# Fitting a minibinder to an HxlR family regulator

The surface this binder covers is a mixed stretch of helices and loops on an HxlR family transcriptional regulator from Streptomyces, with exposed aromatic rings beside polar and acidic side chains. Every structure and change in binding described here comes from computer prediction, with nothing measured at the bench.

Target, possibly one domain of the protein: MTRERAQDPNVCGVTAAIAVIDGKWKTVLLWVLESGPHRPAELRRRLPGLSEKVLTQALREMETDGLVHREVHDVLPLKTVYSLTDFGRELSEALAPLSDWGHRRLEKMAAP

Starting binder, 79 residues: DAEWFERTLRRAERYAYRSPRRWRRFRRRFRRAQRAFRRGLRELRRAIRRGDSPSARTGLMLWSNFHYGRRLAREFLAQ

The predicted pose of the binder on its target:
């Protein structure tokens, strides 16, 4: 999705939401951060093999989207903690009823 | 997280005697969610090994099936 669509006054809300979650790593990080704040080292432990550079880039994009809050504690060594914003939690909560509907549909399609 | 599914299933089985019909329905649905969650984990690990980014679908599979498993367990155990 291009940024031109985000600036268009007629941009569809559903399309805008899909564009946000369609970014690399975003749904995985949304899932991990739903459980609470994480330091980068904790995120990398839960996602073995994920480089710090890739993780930082994805988290920065989620900050720009308004989904993630970055807190830096000014103590040595510097401690950075990432957490979902209220807006990010709203997105996660919006997925729940959609997921529930989808699971009910899968049950209907699997019935003999 | 994969351990959560096995631990929770064992806990729930202790209550199967109360309603075998409800237990069988719960177990079937819960195992289905577990299998889909494990598939999402395998896709994630494969993407990381290849140096690829996981698709949005991968994270949604993990999120959706974990959430659904939790909901199923909560409803079964709350009786």
């Amino acid at each position: 999705m291009t940024r031109e669509r985000a600036q268009d006054p007629n941009v569809c809300g559903v399309t805008a939401a899909i564009a946000v979650i369609d970014g690399k790593w975003k749904t995985v990080l949304l899932w991990v951060l739903e459980s609470g704040p994480h330091r980068p080292a904790e995120l990398r432990r839960r996602l073995p093999g994920l480089s710090e550079k890739v993780l930082t880039q994805a988290l920065r994009e989620m900050e720009t989207d308004g989904l993630v809050h970055r807190e830096v504690h000014d103590v040595l060594p510097l401690k950075t903690v990432y957490s979902l914003t209220d807006f990010g939690r709203e997105l996660s909560e919006a997925l729940a009823p959609l997921s529930d509907w989808g699971h009910r549909r899968l049950e209907k399609m699997a019935a003999p | 997280d994969a351990e959560w599914f096995e631990r929770t299933l064992r806990r729930a089985e202790r209550y199967a005697y109360r309603s075998p019909r409800r237990w069988r329905r719960f177990r079937r649905r819960f195992r289905r969610a577990q299998r889909a969650f494990r598939r999402g984990l395998r896709e994630l690990r494969r993407a990381i090994r290849r140096g690829d980014s996981p698709s949005a679908r991968t994270g949604l599979m993990l999120w959706s099936n974990f959430h659904y498993g939790r909901r199923l367990a909560r409803e079964f155990l709350a009786q």

The binder's helix 2 and the following loop lie against target W25 and V28, while helix 3 runs from target T27 past W31 to H103. Each mutant is built on and compared with the reference, the best design so far.

## Helix 3 and the surface around target T27

Q: What does W63H, in the middle of helix 3, do?

A: Predicted affinity decreases. Binder W63 packs against target W31, E34, L95 and A96 and hydrogen-bonds to E34 and S92. The mutant cannot be placed with confidence, probably because histidine's smaller ring cannot span that site.

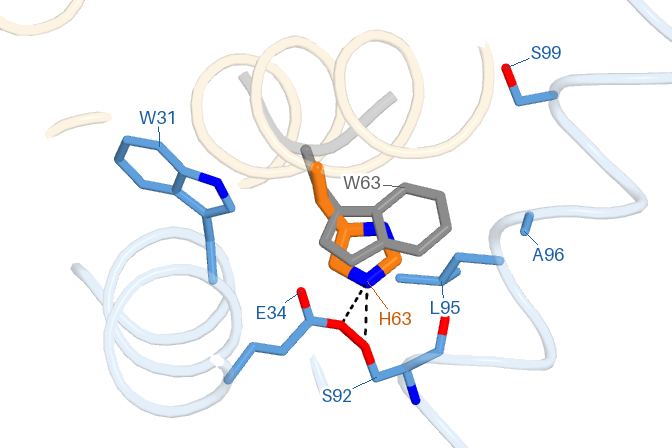
W63H near target W31, E34, L95 and A96, with the old side chain gray, the new one orange and target residues blue. In every panel, a dashed line is a polar contact in that particular model; a bond that most other predictions lack is treated as absent in the text.

Q: How does A56Q, at the start of helix 3, fare?

A: Computed binding goes down. Binder A56 rests on target D22, and its backbone hydrogen-bonds to T27. Glutamine yields no reliable bound model, which suggests that this close approach leaves little room.

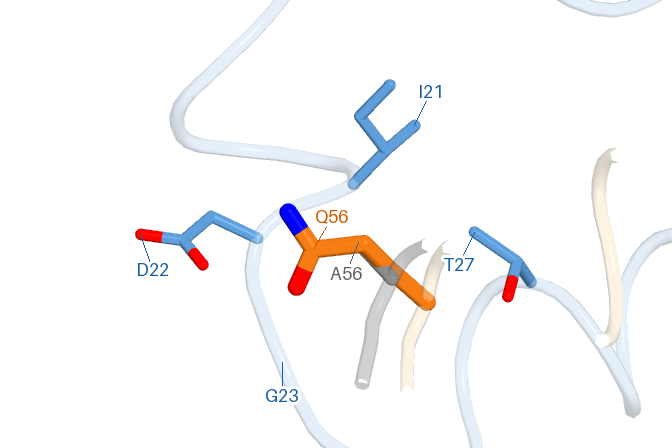
A56Q beside target I21, D22, G23 and T27.

Q: And A56H at the same position?

A: It is inferior by the score. The contacts with target D22 and T27 again give way to an uncertain placement. Both replacements are larger and more polar than alanine, so a small nonpolar residue seems to fit best.

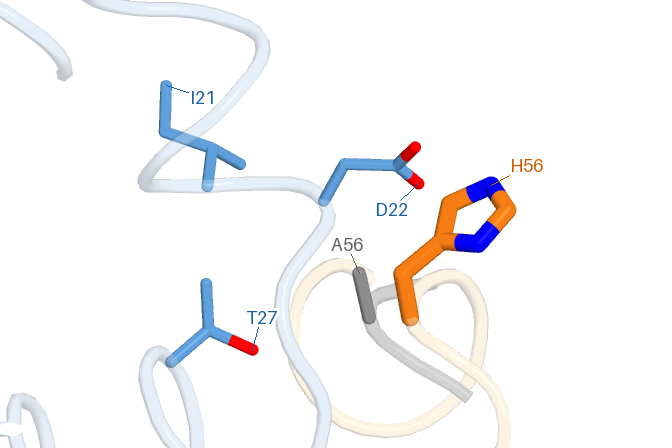
A56H beside target I21, D22 and T27.

Q: What about G59F/L60S, one turn along?

A: The pair is predicted to impair binding. Binder G59 makes a backbone hydrogen bond to target T27, and L60 packs on T27 and L95. No dependable complex emerges. Added bulk at 59 or lost hydrophobic packing at 60 could be responsible.

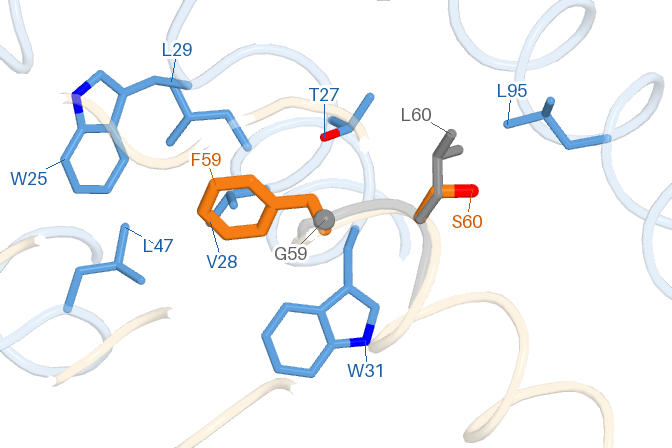
G59F/L60S laid onto the earlier design's pose, near target T27, V28, W31 and L95.

Q: Does S64N, further along helix 3, matter?

A: Predicted affinity stays about the same, so the reference stands. Asparagine keeps serine's hydrogen bond to target S99 and adds one to H103, while binder S53 gains one to W25. Extra hydrogen bonds may only repay the cost of displacing water.

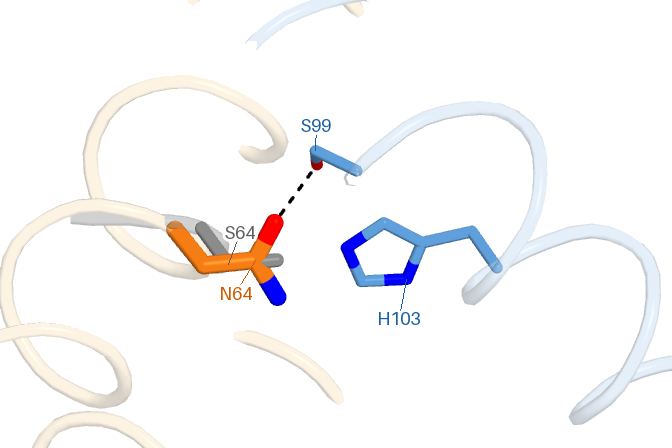
S64N beside target S99 and H103.

## Helix 2 and its neighbours on helix 3

Q: What follows from R29N/L41M, both in helix 2?

A: Predicted affinity increases, and this mutant becomes the reference. Binder N29 still touches target E107, though the salt bridges to it from positions 29 and 32 disappear and binder Y68 now hydrogen-bonds to it. M41 reaches target W31, which leucine did not steadily touch, and binder I48 gains L47. The extra packing may outweigh the lost charge pairs, but neither substitution is tested alone.

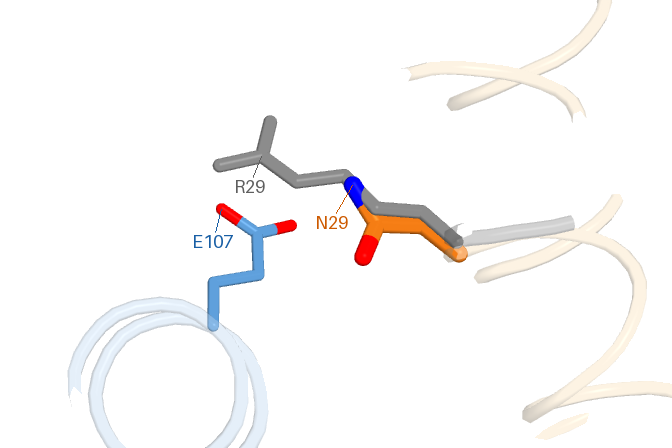
R29N beside target E107.

Q: How does L44F/I48L/Y68R, spanning both helices, compare?

A: Computed binding goes down sharply. In the reference, binder L44 covers target W25 and V28, I48 covers W25, L47 and G49, and Y68 meets H103 and E107. The mutant's position is unresolved. Reshaping the hydrophobic pair or removing the tyrosine ring could each spoil the fit.

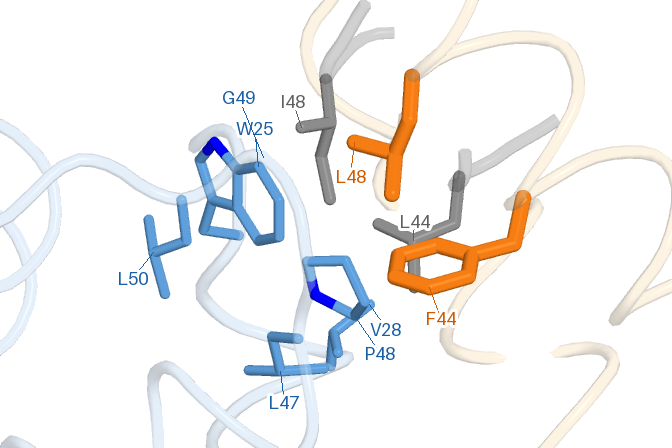
I48L and L44F near target W25, V28, L47 and G49.

Q: What does G59S do in helix 3?

A: It is predicted to be very harmful. Glycine brings the binder's backbone within hydrogen-bonding distance of target T27, and with serine no trustworthy arrangement is found. Together with the mutant containing G59F, this suggests there is no space for a side chain.

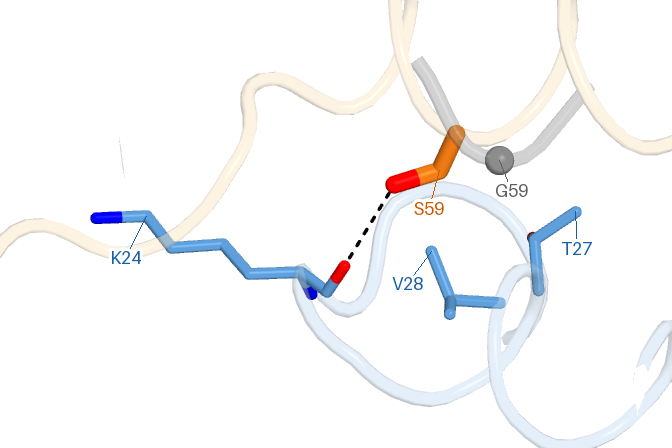
G59S near target K24, T27 and V28.

Q: What is the effect of R32H/L60F, one in each helix?

A: The mutant is far inferior by the score. Binder H32 only grazes target L106, where arginine packed. F60 keeps T27 and L95 and adds I21. Elsewhere, binder A56 and W63 gain packing, while M41 loses target W31 and S53 loses W25. The larger ring might shift the binder, but these mixed changes do not explain so large a drop.

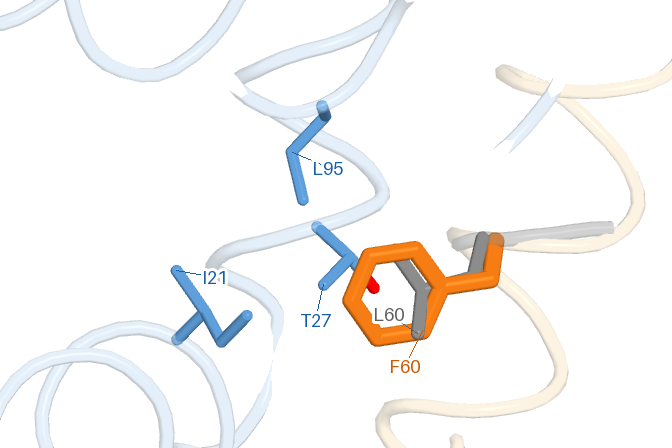
L60F beside target I21, T27 and L95.

Q: How about L44R/L62Y/F66M, across helices 2 and 3?

A: Predicted affinity decreases steeply, and the binding mode becomes uncertain. Binder L44 packs on target W25 and V28, L62 packs on W31, and F66 just brushes W31. A charge on the hydrophobic patch is a plausible cause, as is a bulkier residue at 62.

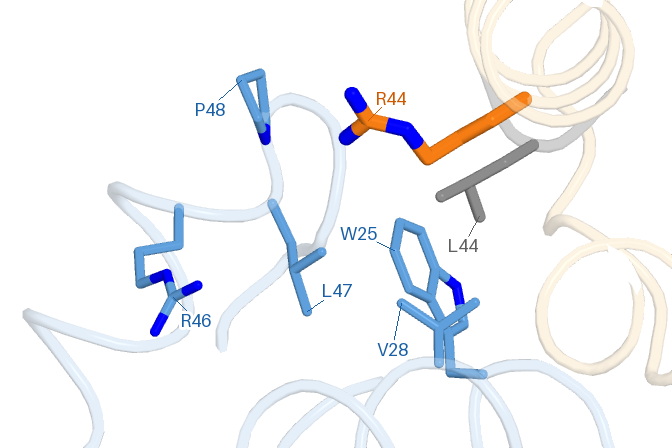
L44R near target W25, V28, R46 and L47.

Q: And L44A/L62V/H67N, on the same helices?

A: This combination is predicted to impair binding severely, with no convincing docked structure. Shortening both leucines probably removes packing against target W25, V28 and W31, whereas binder H67 has no steady contact to lose. Position 44 is only ever changed alongside others, so its share of these losses is unknown.

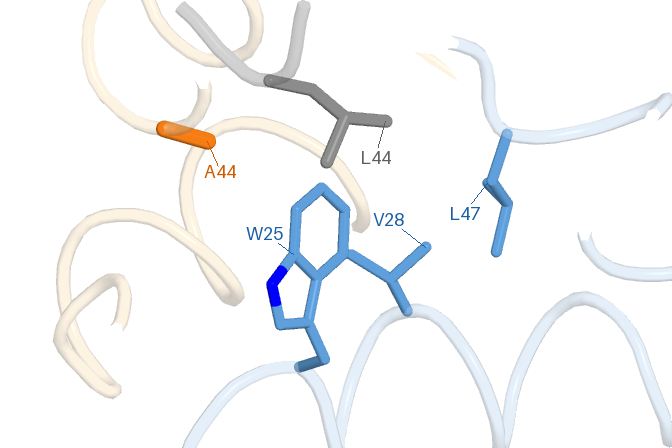
L44A near target W25, V28 and L47.

## Along helix 3

Q: What does F66Q do by itself?

A: Computed binding goes up greatly, and the substitution is carried forward. Phenylalanine hardly reaches target W31, but glutamine hydrogen-bonds to it. Tryptophan's ring NH is a donor, so an amide probably suits this spot better than a loosely placed ring. Binder S53 also gains a hydrogen bond to the backbone of target W25, and W63 packs on S99. Binder D1 loses its salt bridge to R46, and P54 leaves V28.

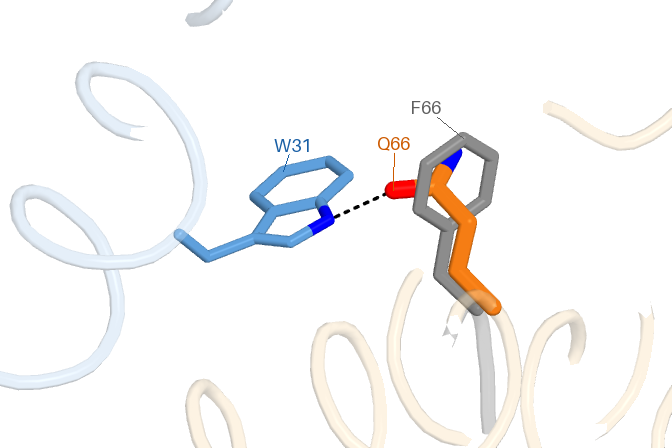
F66Q beside target W31.

Q: What happens with Y68L, two residues on?

A: It is predicted to be harmful. Leucine still packs on target H103 but loses tyrosine's packing and hydrogen bond with E107, presumably for lack of reach and a hydroxyl. Binder N29 and R32 also lose their contacts, and S53 its hydrogen bond. New contacts from binder H67 to target A96 and D100 do not compensate.

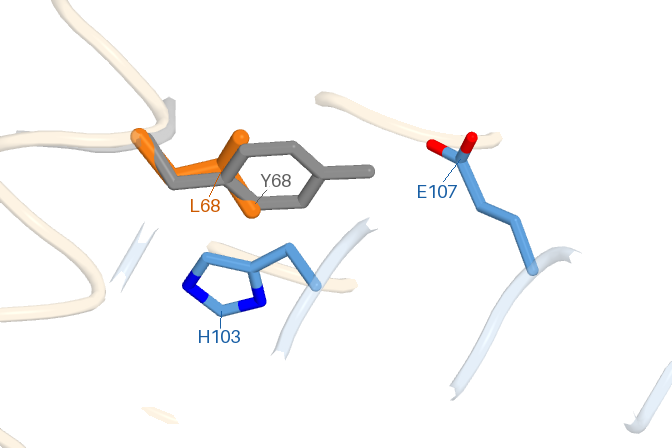
Y68L beside target H103 and E107.

## Helix 1 and the loop before helix 3

Q: Does A2L, at the start of helix 1, make a difference?

A: It is predicted to be harmless but no real help, and is not kept. Neither alanine nor leucine makes steady contact with the target.

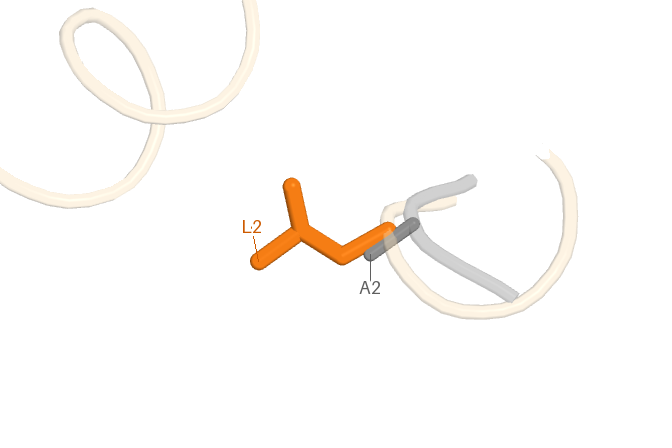
A2L, with no target residue close enough to be drawn.

Q: What comes of S53P/S55P/H67R, in the loop and helix 3?

A: The mutant is superior by the score and becomes the reference. Binder P53 keeps the packing on target K24 and W25 without serine's hydrogen bond, and P55 has no steady contact. R67 packs on A96 and forms a salt bridge with D100, both of which histidine scarcely reached. Binder I48 gains target L50, while L44 loses W25 and L60 loses L95. The charge pair or a stiffer loop could explain the gain.

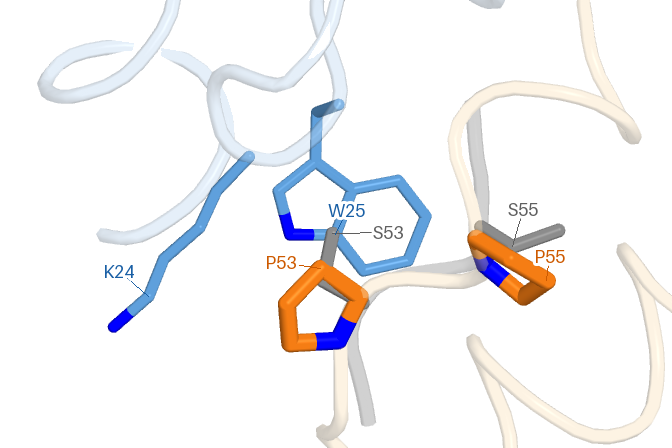
S53P and S55P near target K24 and W25.

Q: How does R14P/D52E/P53A, in helix 1 and the loop, perform?

A: Computed binding is essentially unchanged, and the reference stays. Binder position 14 remains without steady contact, 52 still skims target W25, and A53 packs on K24 and W25 as proline did. Proline at 53 therefore seems dispensable.

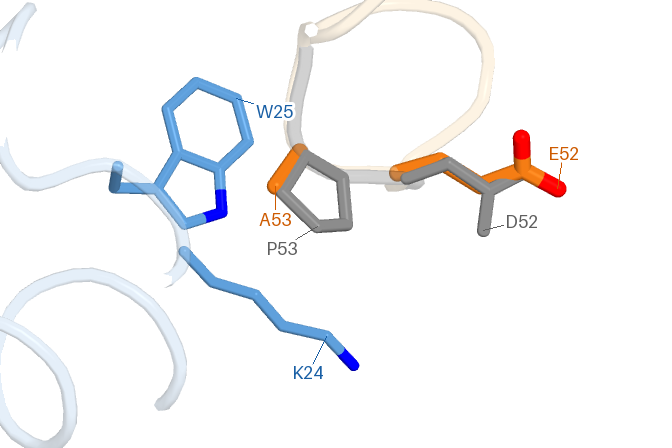
P53A and D52E near target K24 and W25.

## The whole interface

The best design carries R29N/L41M/S53P/S55P/F66Q/H67R. Its interface is confidently modelled, and its predicted binding is far better than that of the starting binder.

Final binder: DAEWFERTLRRAERYAYRSPRRWRRFRRNFRRAQRAFRRGMRELRRAIRRGDPPPARTGLMLWSNQRYGRRLAREFLAQ

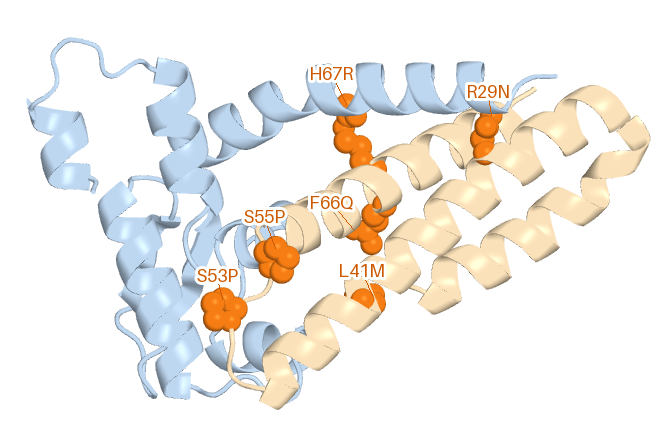
The final complex, with the target pale blue, the binder pale orange and side chains that differ from the start as orange spheres.

The predictions favor a close-fitting helix 3, with alanine at binder position 56 and glycine at 59 against target T27. They favor tryptophan at 63 across target W31, L95 and A96, glutamine at 66 to hydrogen-bond with W31, and tyrosine at 68 for H103 and E107.

Evidence from combined substitutions is less certain. It supports keeping binder L44 and I48 on the hydrophobic patch around target W25, V28 and L47, with L60 on T27 and L62 on W31. It also supports arginine at 67, which joins binder R71 in pairing with target D100. Binder positions 2, 14, 52, 53 and 64 tolerate the changes tried.

The things to avoid are larger side chains at 56 and 59, smaller ones at 63 and 68, and probably a change of size or charge at 44. Added contacts alone are no guarantee of better predicted binding.